User: The target is a DUF4238 domain-containing protein from Bradyrhizobium niftali.

Target sequence: MWLDNVGSATWLAKMLMEMRWAILISEEPVFITTDNPVITVHPSLEFKGIKNPETSLMFPISPTRLLHIDNRMTEPDGQYYPLKTNPGAMNGLLWRYAINAMYSSRHPDYVCDEICADADAQGFTSTGAEGGTRQVKEL

Starting nanobody: DVQLQASGGGSVQAGGSLRLSCVASQNVSDFYLTGWYRQVPGSQRERVALILGDRKILAGSVEGRFTISRDNAKNSIYLQMNNLKPEDSAVYYCRAYSGSSYWGQGTQVTVSS

A model of the two together, with the target as the first chain:
Amino acid sequence: MWLDNVGSATWLAKMLMEMRWAILISEEPVFITTDNPVITVHPSLEFKGIKNPETSLMFPISPTRLLHIDNRMTEPDGQYYPLKTNPGAMNGLLWRYAINAMYSSRHPDYVCDEICADADAQGFTSTGAEGGTRQVKEL
Amino acid sequence: DVQLQASGGGSVQAGGSLRLSCVASQNVSDFYLTGWYRQVPGSQRERVALILGDRKILAGSVEGRFTISRDNAKNSIYLQMNNLKPEDSAVYYCRAYSGSSYWGQGTQVTVSS
Repeated sequence: MWLDNVGSATWLAKMLMEMRWAILISEEPVFITTDNPVITVHPSLEFKGIKNPETSLMFPISPTRLLHIDNRMTEPDGQYYPLKTNPGAMNGLLWRYAINAMYSSRHPDYVCDEICADADAQGFTSTGAEGGTRQVKEL
Repeated sequence: DVQLQASGGGSVQAGGSLRLSCVASQNVSDFYLTGWYRQVPGSQRERVALILGDRKILAGSVEGRFTISRDNAKNSIYLQMNNLKPEDSAVYYCRAYSGSSYWGQGTQVTVSS
């Protein structure tokens, strides 16, 4: 029986299938992609394991659709959700993990403006915090 | 928890220079947006200079006078401020942002005419 070499790929596939899947939809082609388009994110900025409650995985599948995989098991699986927030936080993270190339159907200045606007909105809502104040953005 | 320590503020005459430093408790390249904001009492914080990927974004009022840089080996972000004007007087705050926002404690810059 062959178990060792198949086990890690099968194990990862099993873990992803047990997680909650959602698709974010935008009317406008706002999502970027890169040469490293499947990313894992955690508020700590470190990988804390795929099953960690705050770990998510993002995959921009088209300029209007982003696959989000997470461990929010009380939320419905396989659902489509309209993007209701500035895409800047997601695009910022996607761009952060690019190796050599970022791809946008829109001029990069729009992407940069959205990232900066998202940062301004979040910073202004959490003003006055110093040395450790953290605001975690959730999907 | 991410800690940011800002320093380098002080009093200078108009036309003078200052260099602000901000040291982070973890690698600054982990944040997709880093940089400097400033605030005058009674007003909102405003952008001064930001680093976003390989791009640097400066407020129009400081363009040509201020330079932002990052030293990843020292986990530090710098703001070189030249040809200072009285309207540059403010508390300067460094920031690291990755969807979560972390702020330094602020450093006062006072420019006298």

Model: All structures and outcomes discussed here are a model's predictions, plausible but untested by experiment.

User: Numbering each chain sequentially, what does Ser29→Asp + Leu52→Thr do to the nanobody?

Model: The backbone of Ser29, in CDR1, hydrogen-bonds to target Arg96, and Leu52, in CDR2, rests against target Cys112 and Ile115. Predicted affinity is far lower, with no reliable pose. Threonine may be too small and polar for that hydrophobic patch, though either mutation could be responsible.

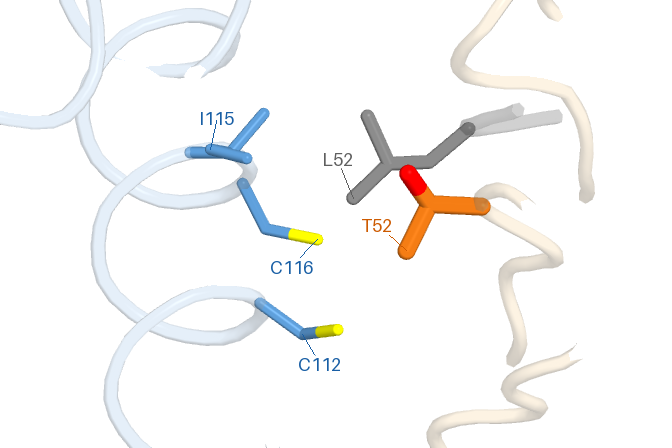
Leu52→Thr beside Cys112, Ile115 and Cys116, with the old side chain gray, the new one orange and target residues blue. Dashes in these pictures mark polar contacts in a single prediction; some don't hold up in repeat predictions, and the text doesn't count them.

User: What about Arg95→Lys + Tyr97→Phe, in CDR3?

Model: Both contact target Ala119. Arg95 hydrogen-bonds to its backbone, while Tyr97 hydrogen-bonds to target Asp118 and lies against Gln122. The predicted effect is strongly negative, and no dependable pose emerges. Losing the hydroxyl and guanidinium groups probably weakens those polar links.

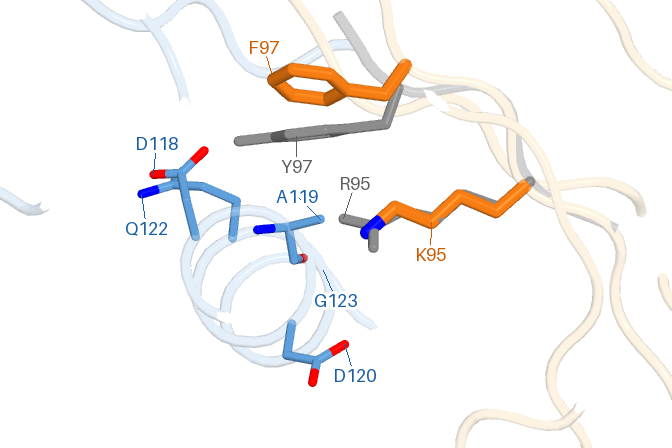
Arg95→Lys + Tyr97→Phe, overlaid on the incumbent's pose near target Asp118, Ala119 and Gln122.

User: And Tyr32→Met + Ser101→Arg?

Model: Tyr32, in CDR1, nestles among target Gly92, Leu93, Arg96 and Ile115; Ser101, in CDR3, has no lasting contact. The pair is expected to hurt badly, leaving the binding mode uncertain. Flexible methionine may be a poor substitute for a ring that spans two helices.

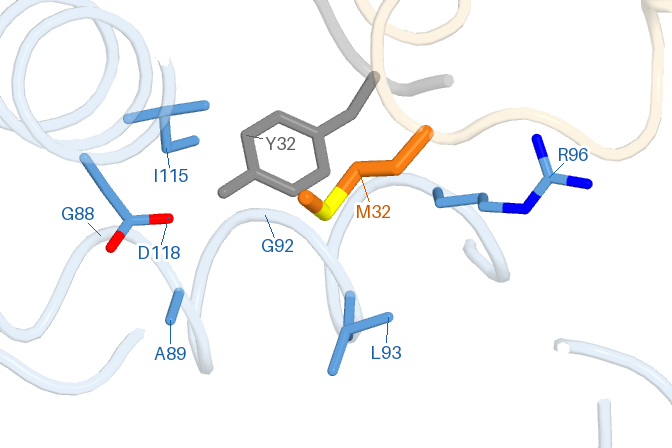
Tyr32→Met among target Gly92, Leu93, Arg96 and Ile115.

User: How does Arg95→Lys + Gly99→Asp fare?

Model: Arg95 holds the backbone of target Ala119, and Gly99, in CDR3, only grazes target Gln135. Predicted affinity is much lower, without a credible pose. Lysine at 95 recurs, suggesting that positive charge alone is insufficient, but neither variant isolates it.

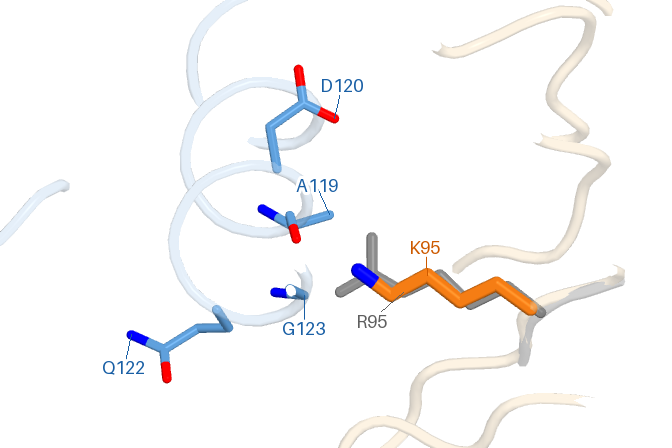
Arg95→Lys, overlaid on the incumbent's pose near target Ala119 and Asp120.

User: What happens with Asp30→Gln + Phe31→Trp, in CDR1?

Model: Asp30 forms a salt bridge with target Arg96, and Phe31 leans on target Leu45. The predicted effect is negative. Gln30 finds no steady partner, and Trp31 meets target Trp95 and Ala98 instead. The pose shifts, bringing new contacts elsewhere but pulling binder Tyr32 off target Gly92, Leu93 and Ile115. The lost charge pair and the bulkier ring could both contribute.

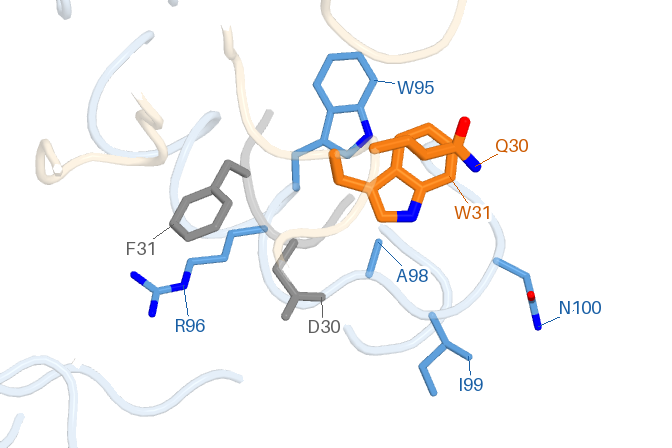
Asp30→Gln + Phe31→Trp near target Trp95, Arg96 and Ala98, with the old binder overlaid on the new pose.

User: Next, Leu52→Gly + Arg95→His?

Model: Leu52 covers target Cys112 and Ile115, and Arg95 reaches target Ala119. This is expected to hurt severely, and the nanobody cannot be placed with confidence. Glycine offers no side chain to bury, and histidine likely falls short of arginine's reach.

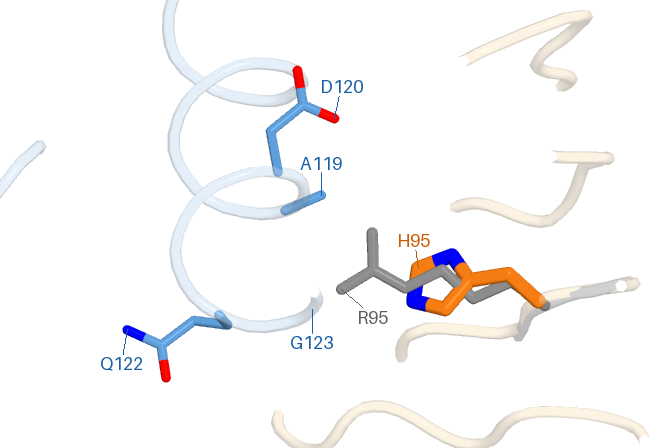
Arg95→His, overlaid on the incumbent's pose beside target Ala119 and Asp120.

User: And Ser29→Gly + Leu52→Phe?

Model: These replace the residue bonded to target Arg96 and the leucine on target Cys112 and Ile115. Predicted affinity is far lower, with the pose unresolved. A rigid ring may crowd the patch, or glycine may loosen CDR1.

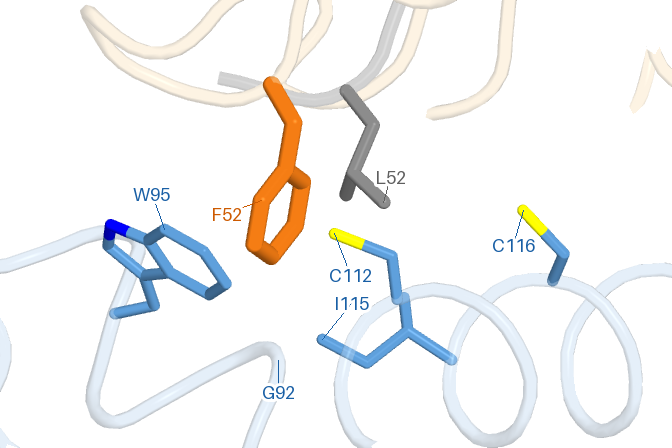
Leu52→Phe beside target Trp95, Cys112 and Ile115.

User: What does Leu33→Phe + Tyr97→Asp give?

Model: Leu33, in CDR1, touches target Cys116, while Tyr97 engages target Asp118, Ala119 and Gln122. The predicted effect is large and negative, and no trustworthy pose results. Aspartate would plausibly be repelled by Asp118, and phenylalanine may add a steric cost.

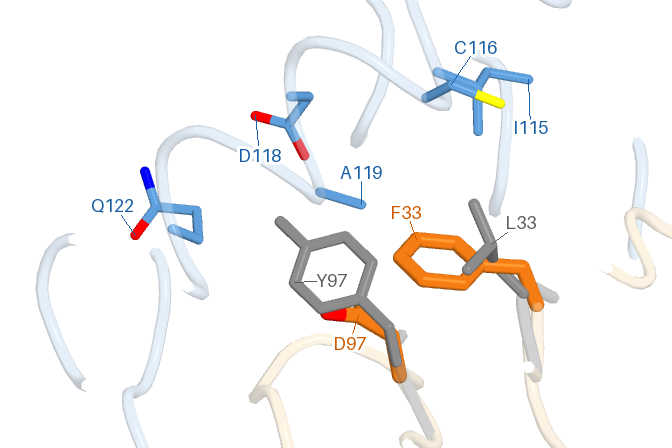
Leu33→Phe + Tyr97→Asp, overlaid on the incumbent's pose near target Cys116, Asp118 and Ala119.

User: How about Tyr97→Arg + Gly99→His?

Model: Tyr97 hydrogen-bonds to target Asp118, and Gly99 hardly reaches target Gln135. Predicted affinity is higher, so this variant becomes the incumbent. The pose shifts, and Arg97 forms a salt bridge with Asp118 while still lying along target Ala119 and Gln122. His99 settles against target Val41 and Pro43. Both the charge pairing and the added packing may help, in unknown proportions.

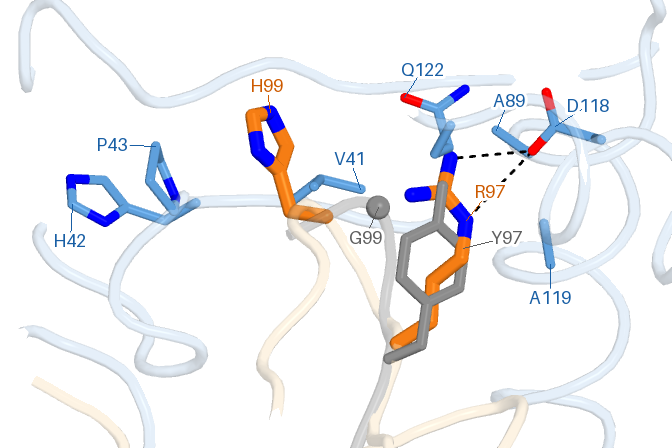
Tyr97→Arg + Gly99→His with target Val41, Pro43, Asp118, Ala119 and Gln122.

User: From there, Ser29→Glu + Leu52→Ile?

Model: Ser29 has its backbone bond to target Arg96, and Leu52 sits on target Cys112 and Ile115. The predicted effect is positive, and both mutations carry forward. Glu29 only brushes Arg96, whereas Ile52 keeps leucine's partners and adds target Trp95. Nearby, binder Arg55 trades target Cys112 for Trp95, and binder Leu33 and Leu50 lose packing. Isoleucine's branching may fit this patch better, though its contribution is not isolated.

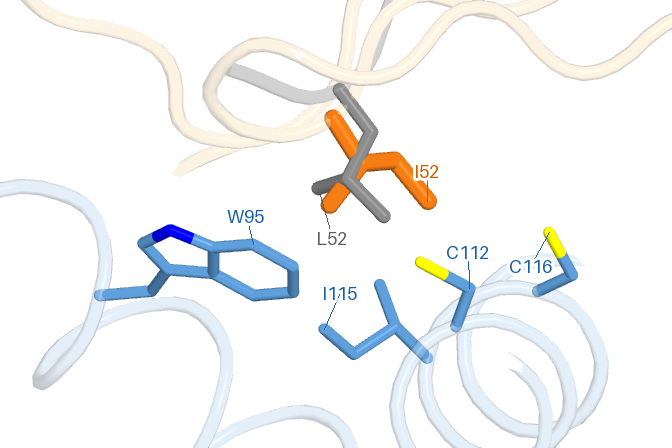
Leu52→Ile against target Trp95, Cys112 and Ile115.

User: What about Leu50→Ala + Ser98→Tyr?

Model: In the incumbent, Leu50 of CDR2 just skims target Cys116, and Ser98 of CDR3 skims target Leu45 and Leu93. The pair is expected to help and joins the incumbent. Ala50 makes no stable contact, but Tyr98 fits among target Val41, Leu45, Leu93 and Tyr97, hydrogen-bonding to that target tyrosine. Filling a hydrophobic pocket while satisfying the hydroxyl is the likeliest explanation, although Ala50 may matter too: binder Leu33 now packs against target Cys116.

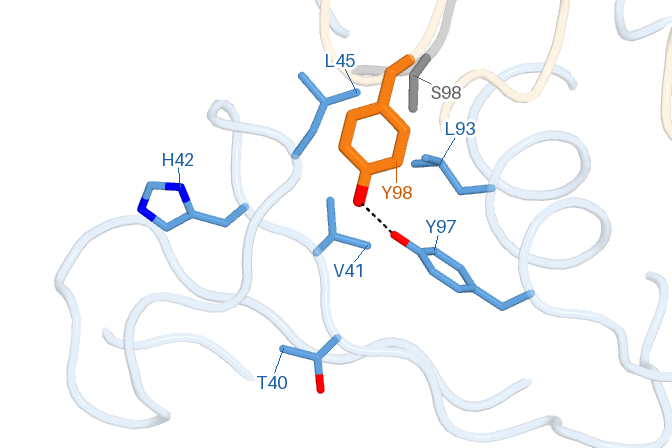
Ser98→Tyr among target Val41, Leu45, Leu93 and Tyr97.

User: And Glu29→Pro + Ser101→Asp?

Model: Glu29 now hydrogen-bonds through its backbone to target Arg96, and Ser101 lightly touches target Glu130. Predicted affinity is much lower, with no convincing pose. Proline could distort the CDR1 backbone, and aspartate could repel Glu130.

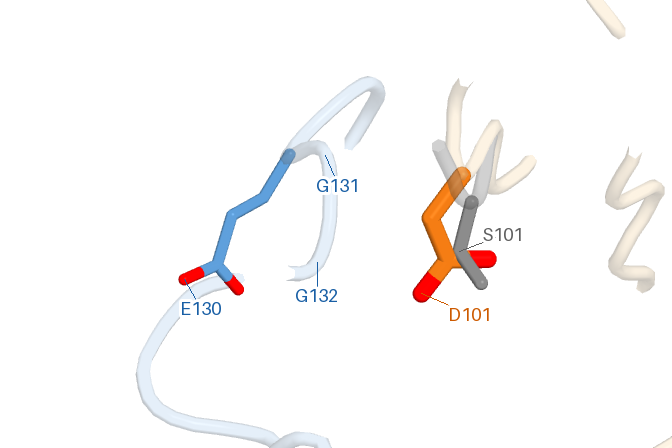
Ser101→Asp, overlaid on the incumbent's pose near target Glu130.

User: What does Arg55→Lys + His99→Gly do?

Model: Arg55, in CDR2, forms a salt bridge with target Asp109 and lies against Trp95, Pro108 and Cys112. His99 rests on target Pro43. This is expected to hurt greatly. The nanobody adopts a different pose, with Lys55 on target Trp95 and Arg96, bonding to the latter's backbone, and the Gly99 backbone bonded to target Asp120. The original side chains may help fix its orientation.

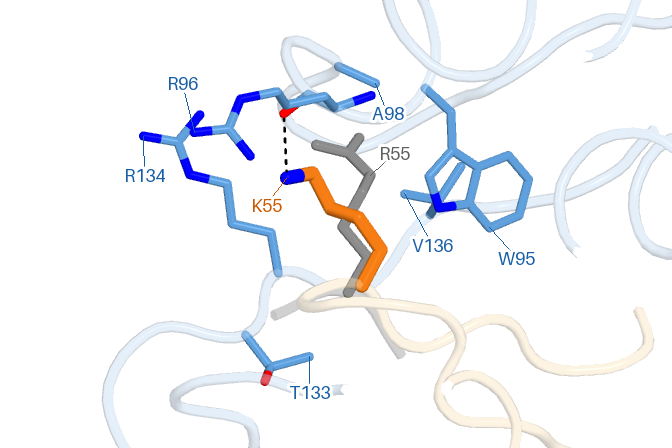
Arg55→Lys near target Trp95 and Arg96, with the old binder overlaid on the new pose.

User: How does Phe31→Glu + His99→Tyr compare?

Model: Phe31 contacts target Leu45, and His99 contacts target Pro43. The predicted effect is sharply negative. Glu31 scarcely reaches target Leu45 and Arg96. Tyr99 spreads over target Val41, His42 and Pro43, but binder Tyr98 loses Val41. A charged group probably suits Leu45 poorly, and the larger ring at 99 may disturb its neighbor.

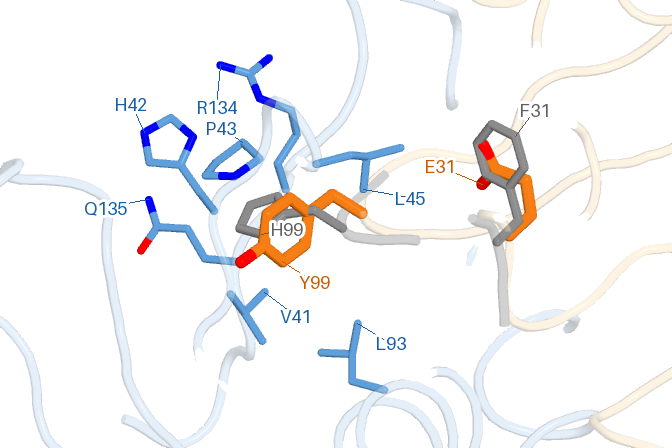
Phe31→Glu + His99→Tyr near target Val41, His42, Pro43 and Leu45.

User: And Phe31→Leu + Tyr98→Asn?

Model: Both rings touch target Leu45, and Tyr98 also engages target Val41, Leu93 and Tyr97. Predicted affinity is far lower. Leu31 has no persistent contact and Asn98 retains only Leu45, although binder His99 gains target Val41 and His42. The smaller side chains likely leave the hydrophobic pocket underfilled.

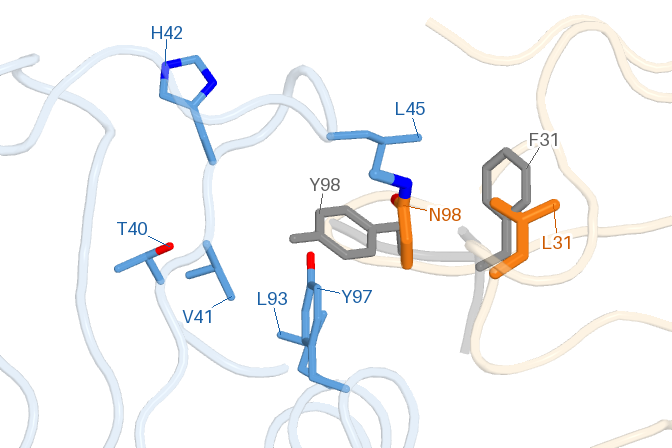
Phe31→Leu + Tyr98→Asn with target Val41, Leu45, Leu93 and Tyr97.

User: What about Tyr32→Phe + Ile52→Ser?

Model: Tyr32 sits against target Gly92, Leu93 and Ile115, and Ile52 against target Trp95, Cys112 and Ile115. These mutations are expected to hurt considerably, and no pose is well supported. Serine at 52 fits the poor showing of threonine and glycine there, but a role for the Tyr32 hydroxyl cannot be excluded.

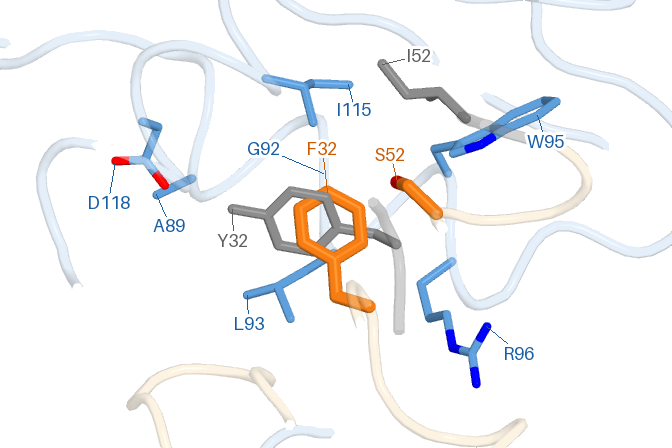
Tyr32→Phe + Ile52→Ser near target Gly92, Leu93, Trp95 and Ile115.

User: And Arg97→Lys + Ser100→Ala?

Model: Arg97 pairs with target Asp118 and lies along Ala119 and Gln122; Ser100, in CDR3, has no regular partner. Predicted affinity is essentially unchanged, so the incumbent stays. Lys97 keeps only Ala119, Ala100 grazes target Gly128 and Glu130, and target Val41 passes from binder Tyr98 to His99. The contacts do not explain why losing the salt bridge costs so little.

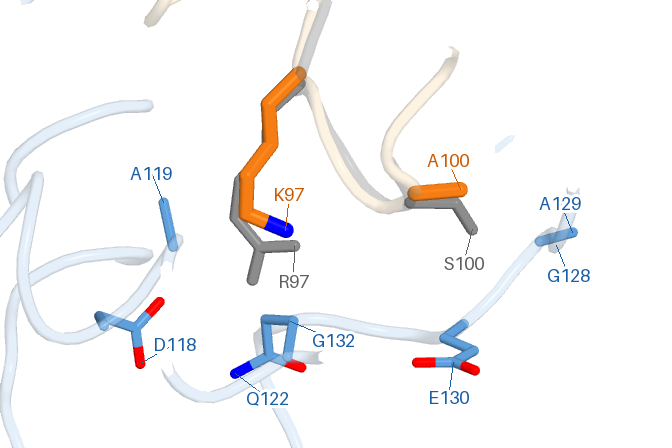
Arg97→Lys + Ser100→Ala near target Asp118, Ala119, Gln122 and Glu130.

User: Which design comes out best?

Model: The incumbent, carrying Ser29→Glu + Leu50→Ala + Leu52→Ile + Tyr97→Arg + Ser98→Tyr + Gly99→His. Its predicted affinity is far higher than the starting nanobody's, and its interface is modelled with confidence.

Its sequence: DVQLQASGGGSVQAGGSLRLSCVASQNVEDFYLTGWYRQVPGSQRERVAAIIGDRKILAGSVEGRFTISRDNAKNSIYLQMNNLKPEDSAVYYCRARYHSSYWGQGTQVTVSS

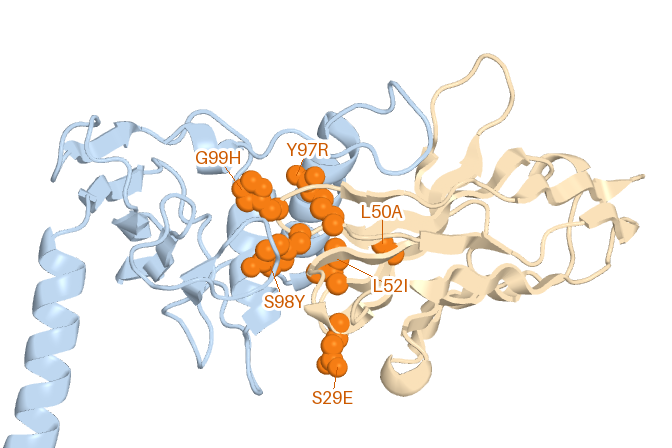
The final complex, with the target pale blue, the binder pale orange and side chains that differ from the start as orange spheres.

User: So what does this target want from a binder?

Model: Every variant pairs two mutations, so preferences at single positions are inferences. The predictions favor well-fitted hydrophobic side chains: binder Tyr98 and Phe31 around target Leu45, Tyr32 across target Leu93 and Ile115, Leu33 on target Cys116, and Ile52 on target Trp95, Cys112 and Ile115. His99 adds packing on target Pro43.

Around these, they favor complementary charges. Binder Asp30 meets target Arg96, while binder Arg55, framework Arg47 and Arg97 meet target Asp109, Asp120 and Asp118, respectively. Binder Arg95 holds the backbone of target Ala119. Lysine appears tolerable at 97, but variants with it at 55 or 95 fare badly.

The predictions argue against acidic residues facing target Asp118 or Glu130, against small, polar or aromatic replacements at binder position 52, against shrinking Tyr98, and against replacing Phe31, Tyr32 or Arg95.